Designing a minibinder for an Mth938-like domain-containing protein

Let's begin with the surface our binder covers on its target, an Mth938-like domain-containing protein from Rhodospirillales. It consists mainly of a helix that mixes charged and hydrophobic side chains, with neighboring strands that offer both side chains and exposed backbone.

Here is the target: MDITPRPGAGKQLITSYGDGGFKISGKRYEGSLLVFPNRTHPWPVVTLGDVSLDSLMPVTRTEEGVRLLIVGCGRQFSPTPLAMQQALFKLGVALEWMDTGAACRTYNVLVLEGREVAAALLAVN

And here is the starting minibinder, 63 residues long: REEDARDLRRRRRYRFVDFFLIADRIARKNMKESGWDDGDLTEEQIEIEAEVFELVRKAFFRQ

Predicted complex (target, then binder):
């Protein structure tokens, strides 16, 4: 019996969101997260108002050189923070801003395509 | 001068992620019609999302 390897083997996928947390490749995490292809990092923000450029700086300092950051801004859409987007762009990171559900789905597809992507995800209930 | 600025606004830069957000909206509608929970991202749902994205991308590249 031959087992065909899946694309993106060894990369983390978000398999569930809600109830104040996430499941990443079968492991449950509570609270908001920074998700990279090969590791997960706590994101110490609870509400949209807690989100700041400083809270996202770990994304800009990864060895891999993340080029695209997907932010999940909660259950409801909110406008993209243009100043933060411009600041991240100057550091070489494109910012895409969407609700948390859309962010999880977008991240999964892009990481499987081999993009150098990370997700910063506000937990939702 | 001002007309140039208006042209730039109307010709919005088309980014790779913009295609994905269109595809995500389509895939979410299909998942909702099938009764799937929004918070569960099974391999089947991820595959559907990826397939819709490829269809949207192909429509824009004519290939």
């Amino acid at each position: 019996m031959d087992i065909t390897p899946r694309p993106g083997a060894g990369k983390q996928l978000i398999t569930s969101y809600g109830d104040g947390g996430f499941k990443i490749s079968g492991k449950r995490y509570e609270g908001s997260l920074l998700v990279f292809p090969n590791r997960t990092h706590p994101w110490p923000v609870v509400t949209l108002g807690d989100v700041s450029l400083d809270s996202l700086m770990p994304v800009t300092r990864t060895e891999e050189g993340v080029r695209l950051l997907i932010v999940g801004c909660g259950r409801q859409f909110s406008p993209t923070p243009l100043a933060m987007q411009q600041a991240l762009f100057k550091l070489g990171v494109a910012l895409e801003w969407m609700d948390t559900g859309a962010a999880c789905r977008t991240y999964n597809v892009l990481v499987l395509e081999g993009r150098e992507v990370a997700a910063a995800l506000l937990a939702v209930n | 001068r001002e007309e140039d600025a208006r042209d730039l606004r109307r010709r919005r830069r088309y980014r790779f992620v913009d295609f994905f957000l269109i595809a995500d909206r389509i895939a979410r509608k299909n998942m909702k019609e099938s009764g799937w929970d929004d918070g569960d991202l099974t391999e089947e749902q991820i595959e559907i999302e990826a397939e819709v994205f490829e269809l949207v991308r192909k429509a824009f590249f004519r290939q």

The binder meets this surface with two helices and the loop between them. The loop runs along the target's strand from Thr15 to Tyr17, while the helices lie against the target's Arg105 and Val109 and reach out to its Glu96 and Glu113. Plausible as they may seem, all the structures and binding effects here are computed, not measured. We compare each candidate with the running best from which it is made, initially the starting design.

1. We start with Asp38 to Phe, in the binder's loop, and this variant is predicted to bind the target worse. The aspartate hydrogen bonds to the target's Tyr17 and forms a salt bridge with its Arg105. With phenylalanine, the binder cannot be placed reliably, so we can only infer that a bulky ring suits this spot poorly. We keep the aspartate.

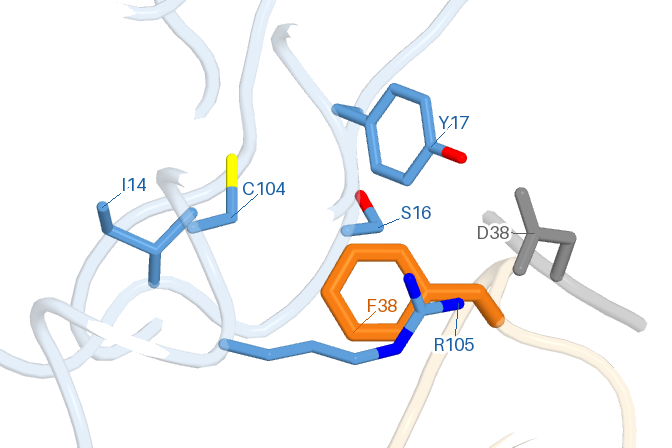
Asp38 to Phe, with the old side chain in gray, the new one in orange, and target residues including Tyr17 and Arg105 in blue. Here and below, any dashes link polar atoms that lie close in one sampled model; the text goes by what most predictions agree on, which may be fewer bonds.

2. According to the prediction, the Arg28 to Lys variant binds about as well as the running best. Either side chain extends from the first helix to rest against the target's Arg105, so positive charge still sits beside positive charge. Elsewhere, the binder's Arg57 loses its salt bridge to the target's Glu113, at no evident cost. The running best stands.

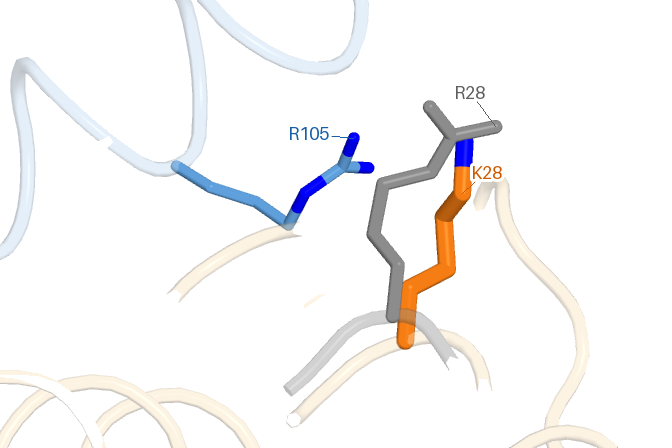
Arg28 to Lys, beside the target's Arg105.

3. When you put Asp24 to Leu, Leu41 to Tyr and Glu49 to Arg into the binder together, predicted affinity falls sharply. The original residues converge on the target's Arg105 from the first helix, loop and second helix, with Asp24 forming a salt bridge. The variant has no trustworthy modelled position. Removing two acids and adding a positive charge near an arginine looks unfavorable, but we cannot single out a replacement, and we keep none.

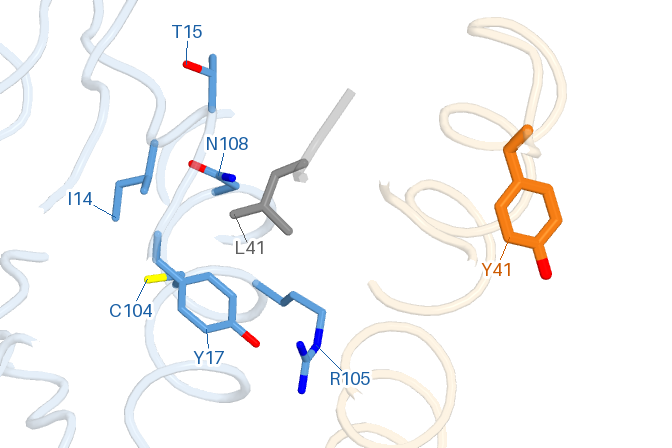
Leu41 to Tyr, laid onto the earlier design's pose, with target residues including Ile14, Thr15 and Arg105.

4. With Arg57 to Met, in the second helix, the modelled grip on the target neither tightens nor loosens. The salt bridge to the target's Glu113 disappears, and methionine finds no lasting partner. That bridge seems to add little, as is common where water competes for the charges. Arg57 stays.

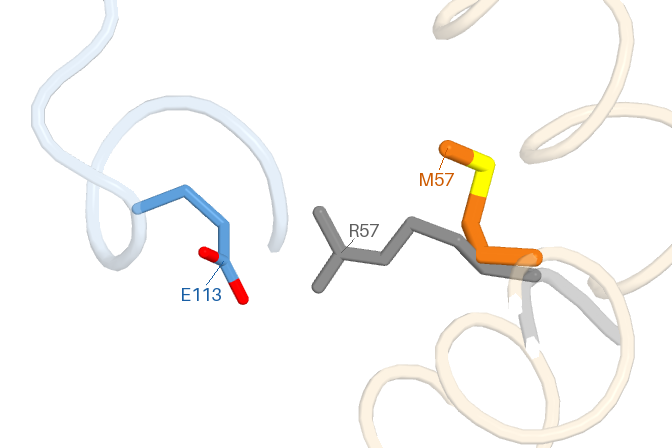
Arg57 to Met, shown with the target's Glu113.

5. The Phe20 to Leu variant is predicted to bind the target better. From the first helix, phenylalanine lies against the target's Arg105, Thr106 and Val109; leucine keeps Thr106 and meets the target's Glu96 and Leu110 instead. The binder's Asp24 now touches the target's Ala102, and the binder's Phe53 reaches Val109, although its Arg15 loses a salt bridge to the target's Glu96. Perhaps the smaller hydrophobic side chain lets both helices settle more comfortably. This becomes the running best.

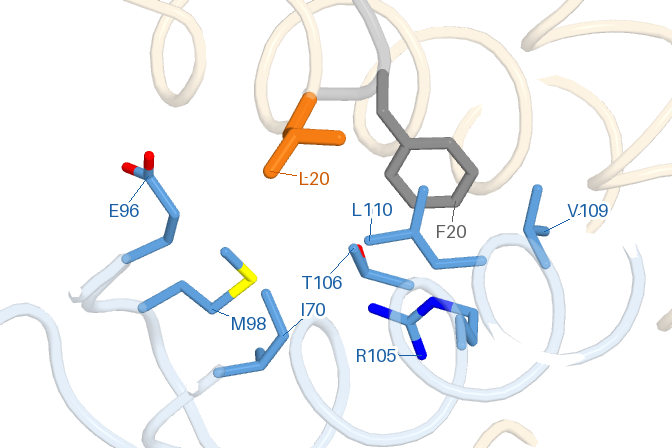
Phe20 to Leu, among target residues including Glu96, Thr106, Val109 and Leu110.

6. Now take Arg28 to Lys, Gly39 to Ser and Glu49 to Ile, which together, by prediction, bind far better than the running best. Lys28 stays against the target's Arg105. In the loop, Ser39 preserves glycine's backbone hydrogen bonds with the target's Ser16 and Tyr17 and adds packing against that tyrosine. In the second helix, Glu49 lies against the target's Arg105 and Val109, whereas isoleucine only grazes the valine. Some packing is lost elsewhere, but the binder's Met31, Glu43 and Ile46 gain contact with the target's Arg105, Leu13 and Thr15, respectively. Lysine alone made little difference earlier, which hints at the other replacements or the combination, without isolating a cause. We carry all three forward.

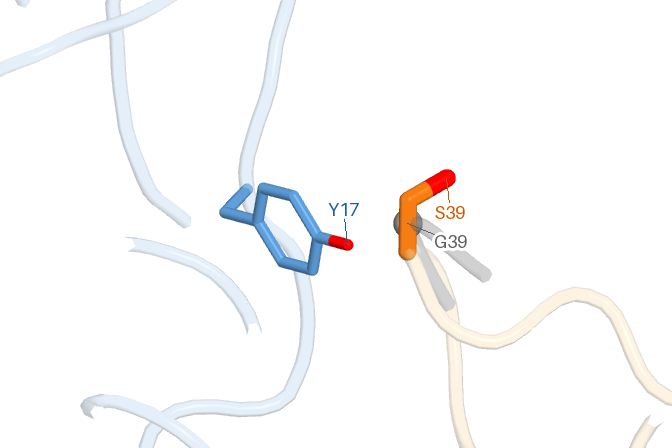
Gly39 to Ser, next to the target's Tyr17.

7. When you introduce Phe16 to Ser, Leu20 to Arg and Asp40 to Ser, computed affinity drops steeply. Beforehand, the binder's Phe16 rests on the target's Leu68, Leu20 meets the target's Glu96 and Thr106, and Asp40 brushes the target's Thr15 and Ser16. Afterward, no dependable bound arrangement emerges. Stripping hydrophobic side chains from the first helix is a plausible cause, though the effects cannot be separated. We discard this candidate.

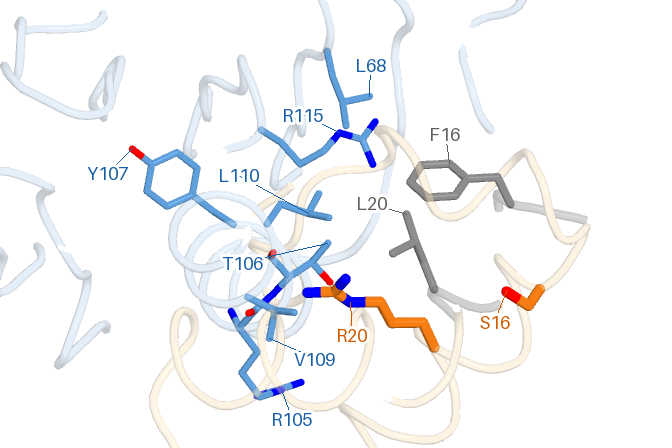
Leu20 to Arg and Phe16 to Ser, laid onto the earlier design's pose, with target residues including Leu68, Thr106 and Leu110.

8. The predicted grip of the Val17 to Ser variant tightens. On the first helix, valine presses a nonpolar side chain against the target's Glu96, while serine makes a hydrogen bond to it. A carboxylate is a good hydrogen bond acceptor, so the gain probably comes from giving it a polar partner. Ser17 joins the running best.

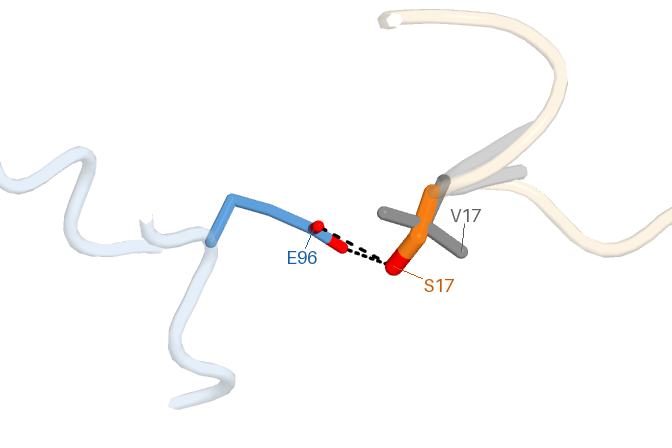
Val17 to Ser, beside the target's Glu96.

9. Back in the loop, the Asp38 to Pro variant is expected to bind about as well. The hydrogen bond to the target's Tyr17 and the salt bridge to its Arg105 give way to a backbone hydrogen bond with that arginine. So the charge appears dispensable here, and phenylalanine's earlier trouble may reflect size or shape, although the surrounding design has changed since. We retain Asp38.

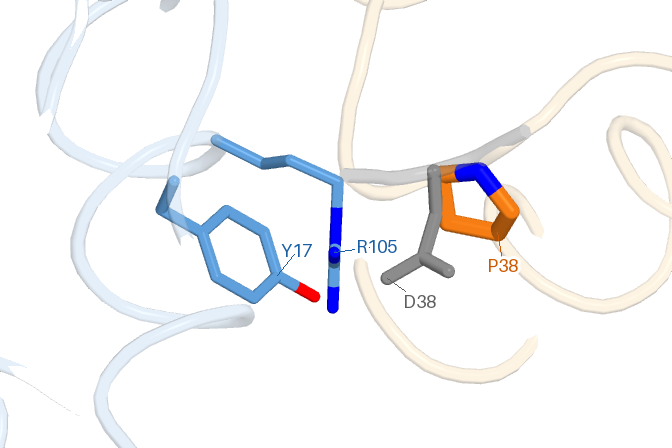
Asp38 to Pro, with the target's Tyr17 and Arg105.

10. According to the prediction, the Asp40 to Glu variant binds much like the running best. This loop aspartate now hydrogen bonds to the target's Ser16, whereas the longer glutamate merely skims that serine and the neighboring Thr15. The bond apparently matters little, and the running best is unchanged.

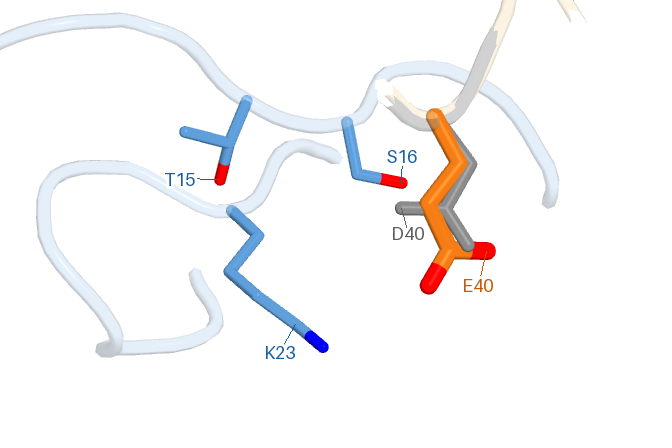
Asp40 to Glu, with the target's Thr15, Ser16 and Lys23.

11. When you put Glu54 to Ala into the second helix, predicted affinity holds. The glutamate sits near the target's Glu113, and alanine removes that pairing of negative charges without making a stable contact of its own. You might expect a benefit, but any repulsion seems to be weak. Glu54 remains.

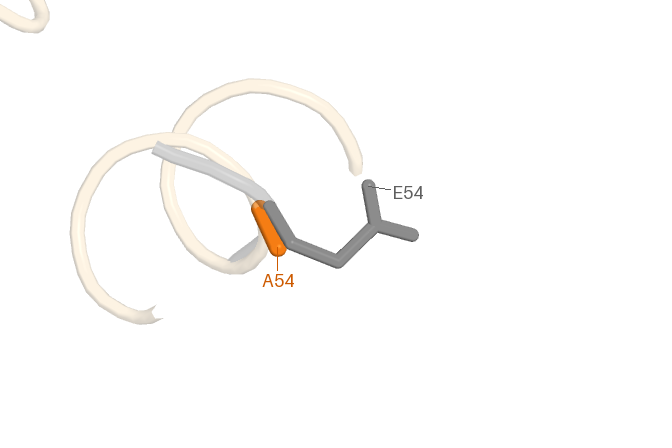
Glu54 to Ala, with no target residue near enough to be drawn.

12. With Phe16 to Ile, Leu41 to Ser and Ala50 to Trp, the modelled grip loosens greatly. Binder position 16 touches the target only lightly either way, and Ser41 keeps the backbone hydrogen bond to the target's Thr15. Where Ala50 meets the target's Val109, tryptophan also spreads over the target's Leu112 and Glu113, while the binder's Glu43 and Ile46 lose hold of the target's Leu13 and Thr15. The large ring may displace the second helix, or the missing leucine may matter. None of these goes forward.

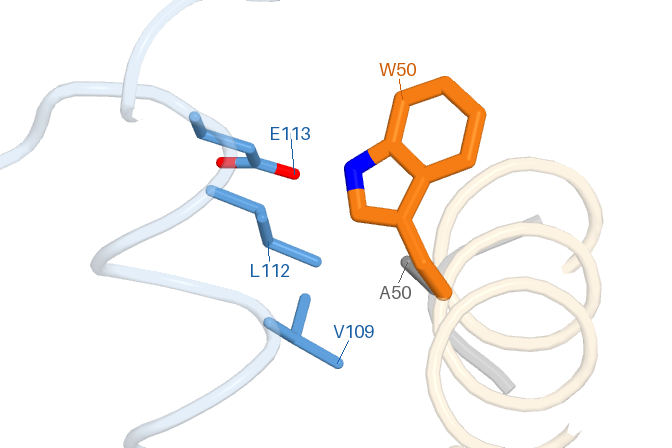
Ala50 to Trp, with the target's Val109, Leu112 and Glu113.

13. The Ser34 to Arg variant is computed to bind the target about as well. Neither side chain at this site, late in the first helix, makes a persistent contact with the target, which probably explains why the added length and charge go unnoticed. We stay with serine.

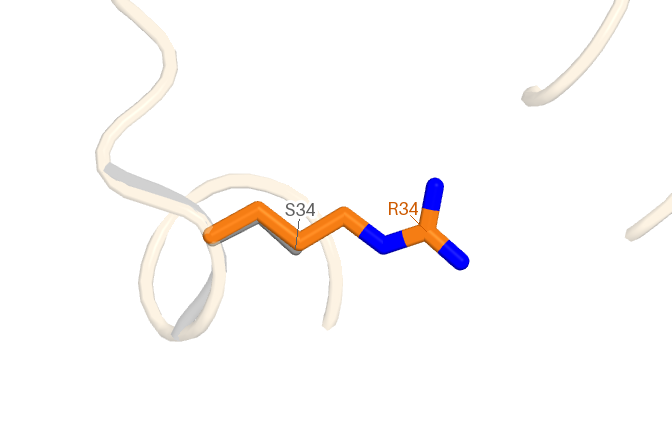
Ser34 to Arg, with no target residue close enough to appear.

14. Combine Phe16 to Trp, Asp40 to Tyr and Phe53 to Glu, and the prediction is far worse binding than the running best. Trp16 turns a glancing contact with the target's Leu68 into packing, and Tyr40 leans on the target's Ser16 in place of a hydrogen bond. Glu53 still meets the target's Val109, but sets a charge where a hydrophobic ring was. That mismatch is a reasonable suspect, though this candidate does not isolate it. We leave all three behind.

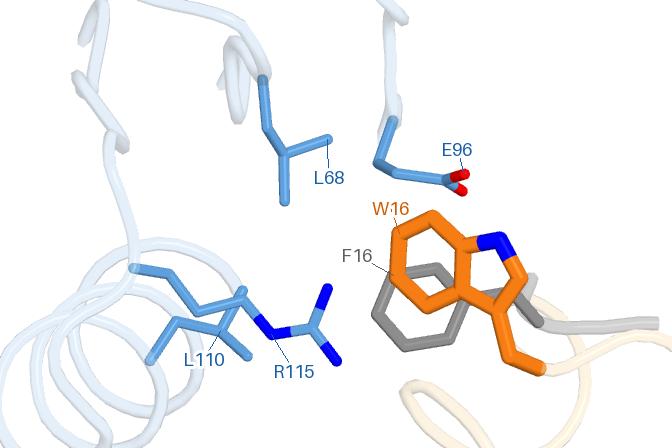
Phe16 to Trp, among the target's Leu68, Glu96, Leu110 and Arg115.

15. When you make the replacement Lys28 to Leu, expected affinity stays about level. Leucine removes a positive charge beside the target's Arg105 but hardly reaches that residue, and the binder's Glu47 gains a salt bridge to the target's Arg6. Better electrostatics may offset lost packing, or both may be minor. We keep the lysine.

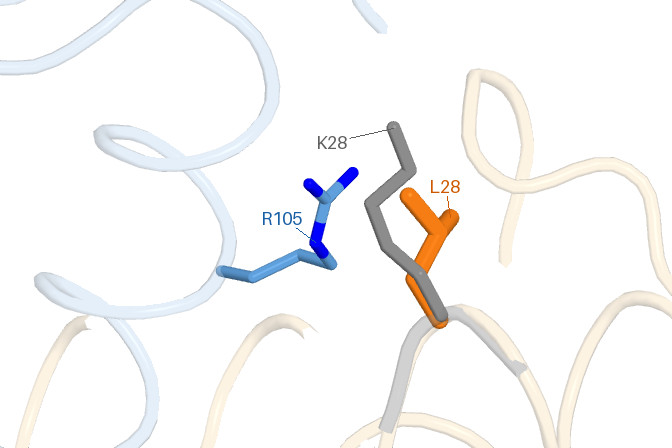
Lys28 to Leu, alongside the target's Arg105.

16. The predicted grip of the Phe53 to Val variant loosens dramatically. Both side chains reach from the second helix to the target's Val109, so that contact alone does not explain the loss. Elsewhere, the binder's Leu20 gains contact with the target's Leu110, and its Ser17 loses the hydrogen bond to the target's Glu96. Perhaps the larger ring helps seat the whole binder. Phe53 stays.

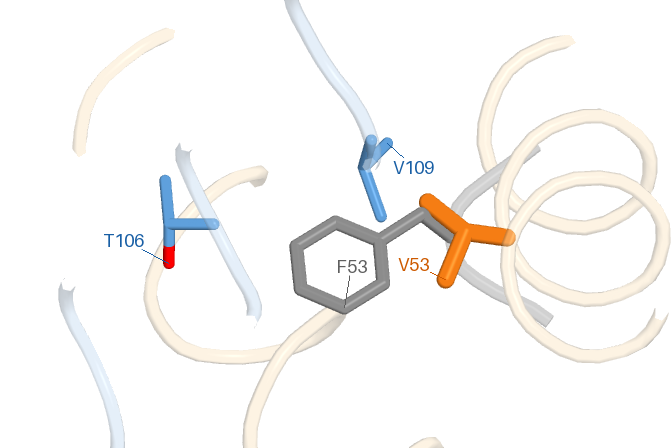
Phe53 to Val, with the target's Thr106 and Val109.

The best design overall is therefore candidate 8, which carries Val17 to Ser, Phe20 to Leu, Arg28 to Lys, Gly39 to Ser and Glu49 to Ile. It is predicted to bind far better than the starting design, and its interface is modelled with confidence.

Here is its sequence: REEDARDLRRRRRYRFSDFLLIADRIAKKNMKESGWDDSDLTEEQIEIIAEVFELVRKAFFRQ

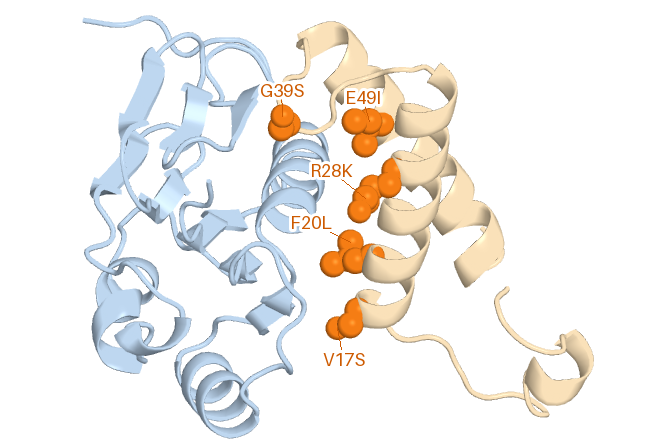
The whole final complex, with the target in pale blue, the binder in pale orange, and side chains that differ from the start as orange spheres.

So what does this target want from a binder? On the binder's helices, the predictions favor a small hydrogen bond donor at position 17 facing the target's Glu96, leucine over phenylalanine at position 20 against the target's Thr106, and a large hydrophobic ring at position 53 over the target's Val109. Each of those preferences rests on a single replacement. Lys28, Ser39 and Ile49 are favored as a set. The best model also pairs the backbone of binder positions 39 and 41 with the target's Tyr17 and Thr15, and surrounds the target's Arg105 with the binder's Asp24, Met31 and Asp38, although proline can stand in for the last.

The predictions are largely indifferent to the single replacements tried at binder positions 28, 34, 40, 54 and 57. They disfavor phenylalanine at 38 and valine at 53. With less certainty about the cause, they also disfavor combinations that strip acids from around the target's Arg105, make binder positions 16 and 20 polar, put a charge at 53, or enlarge 50 while shrinking 41.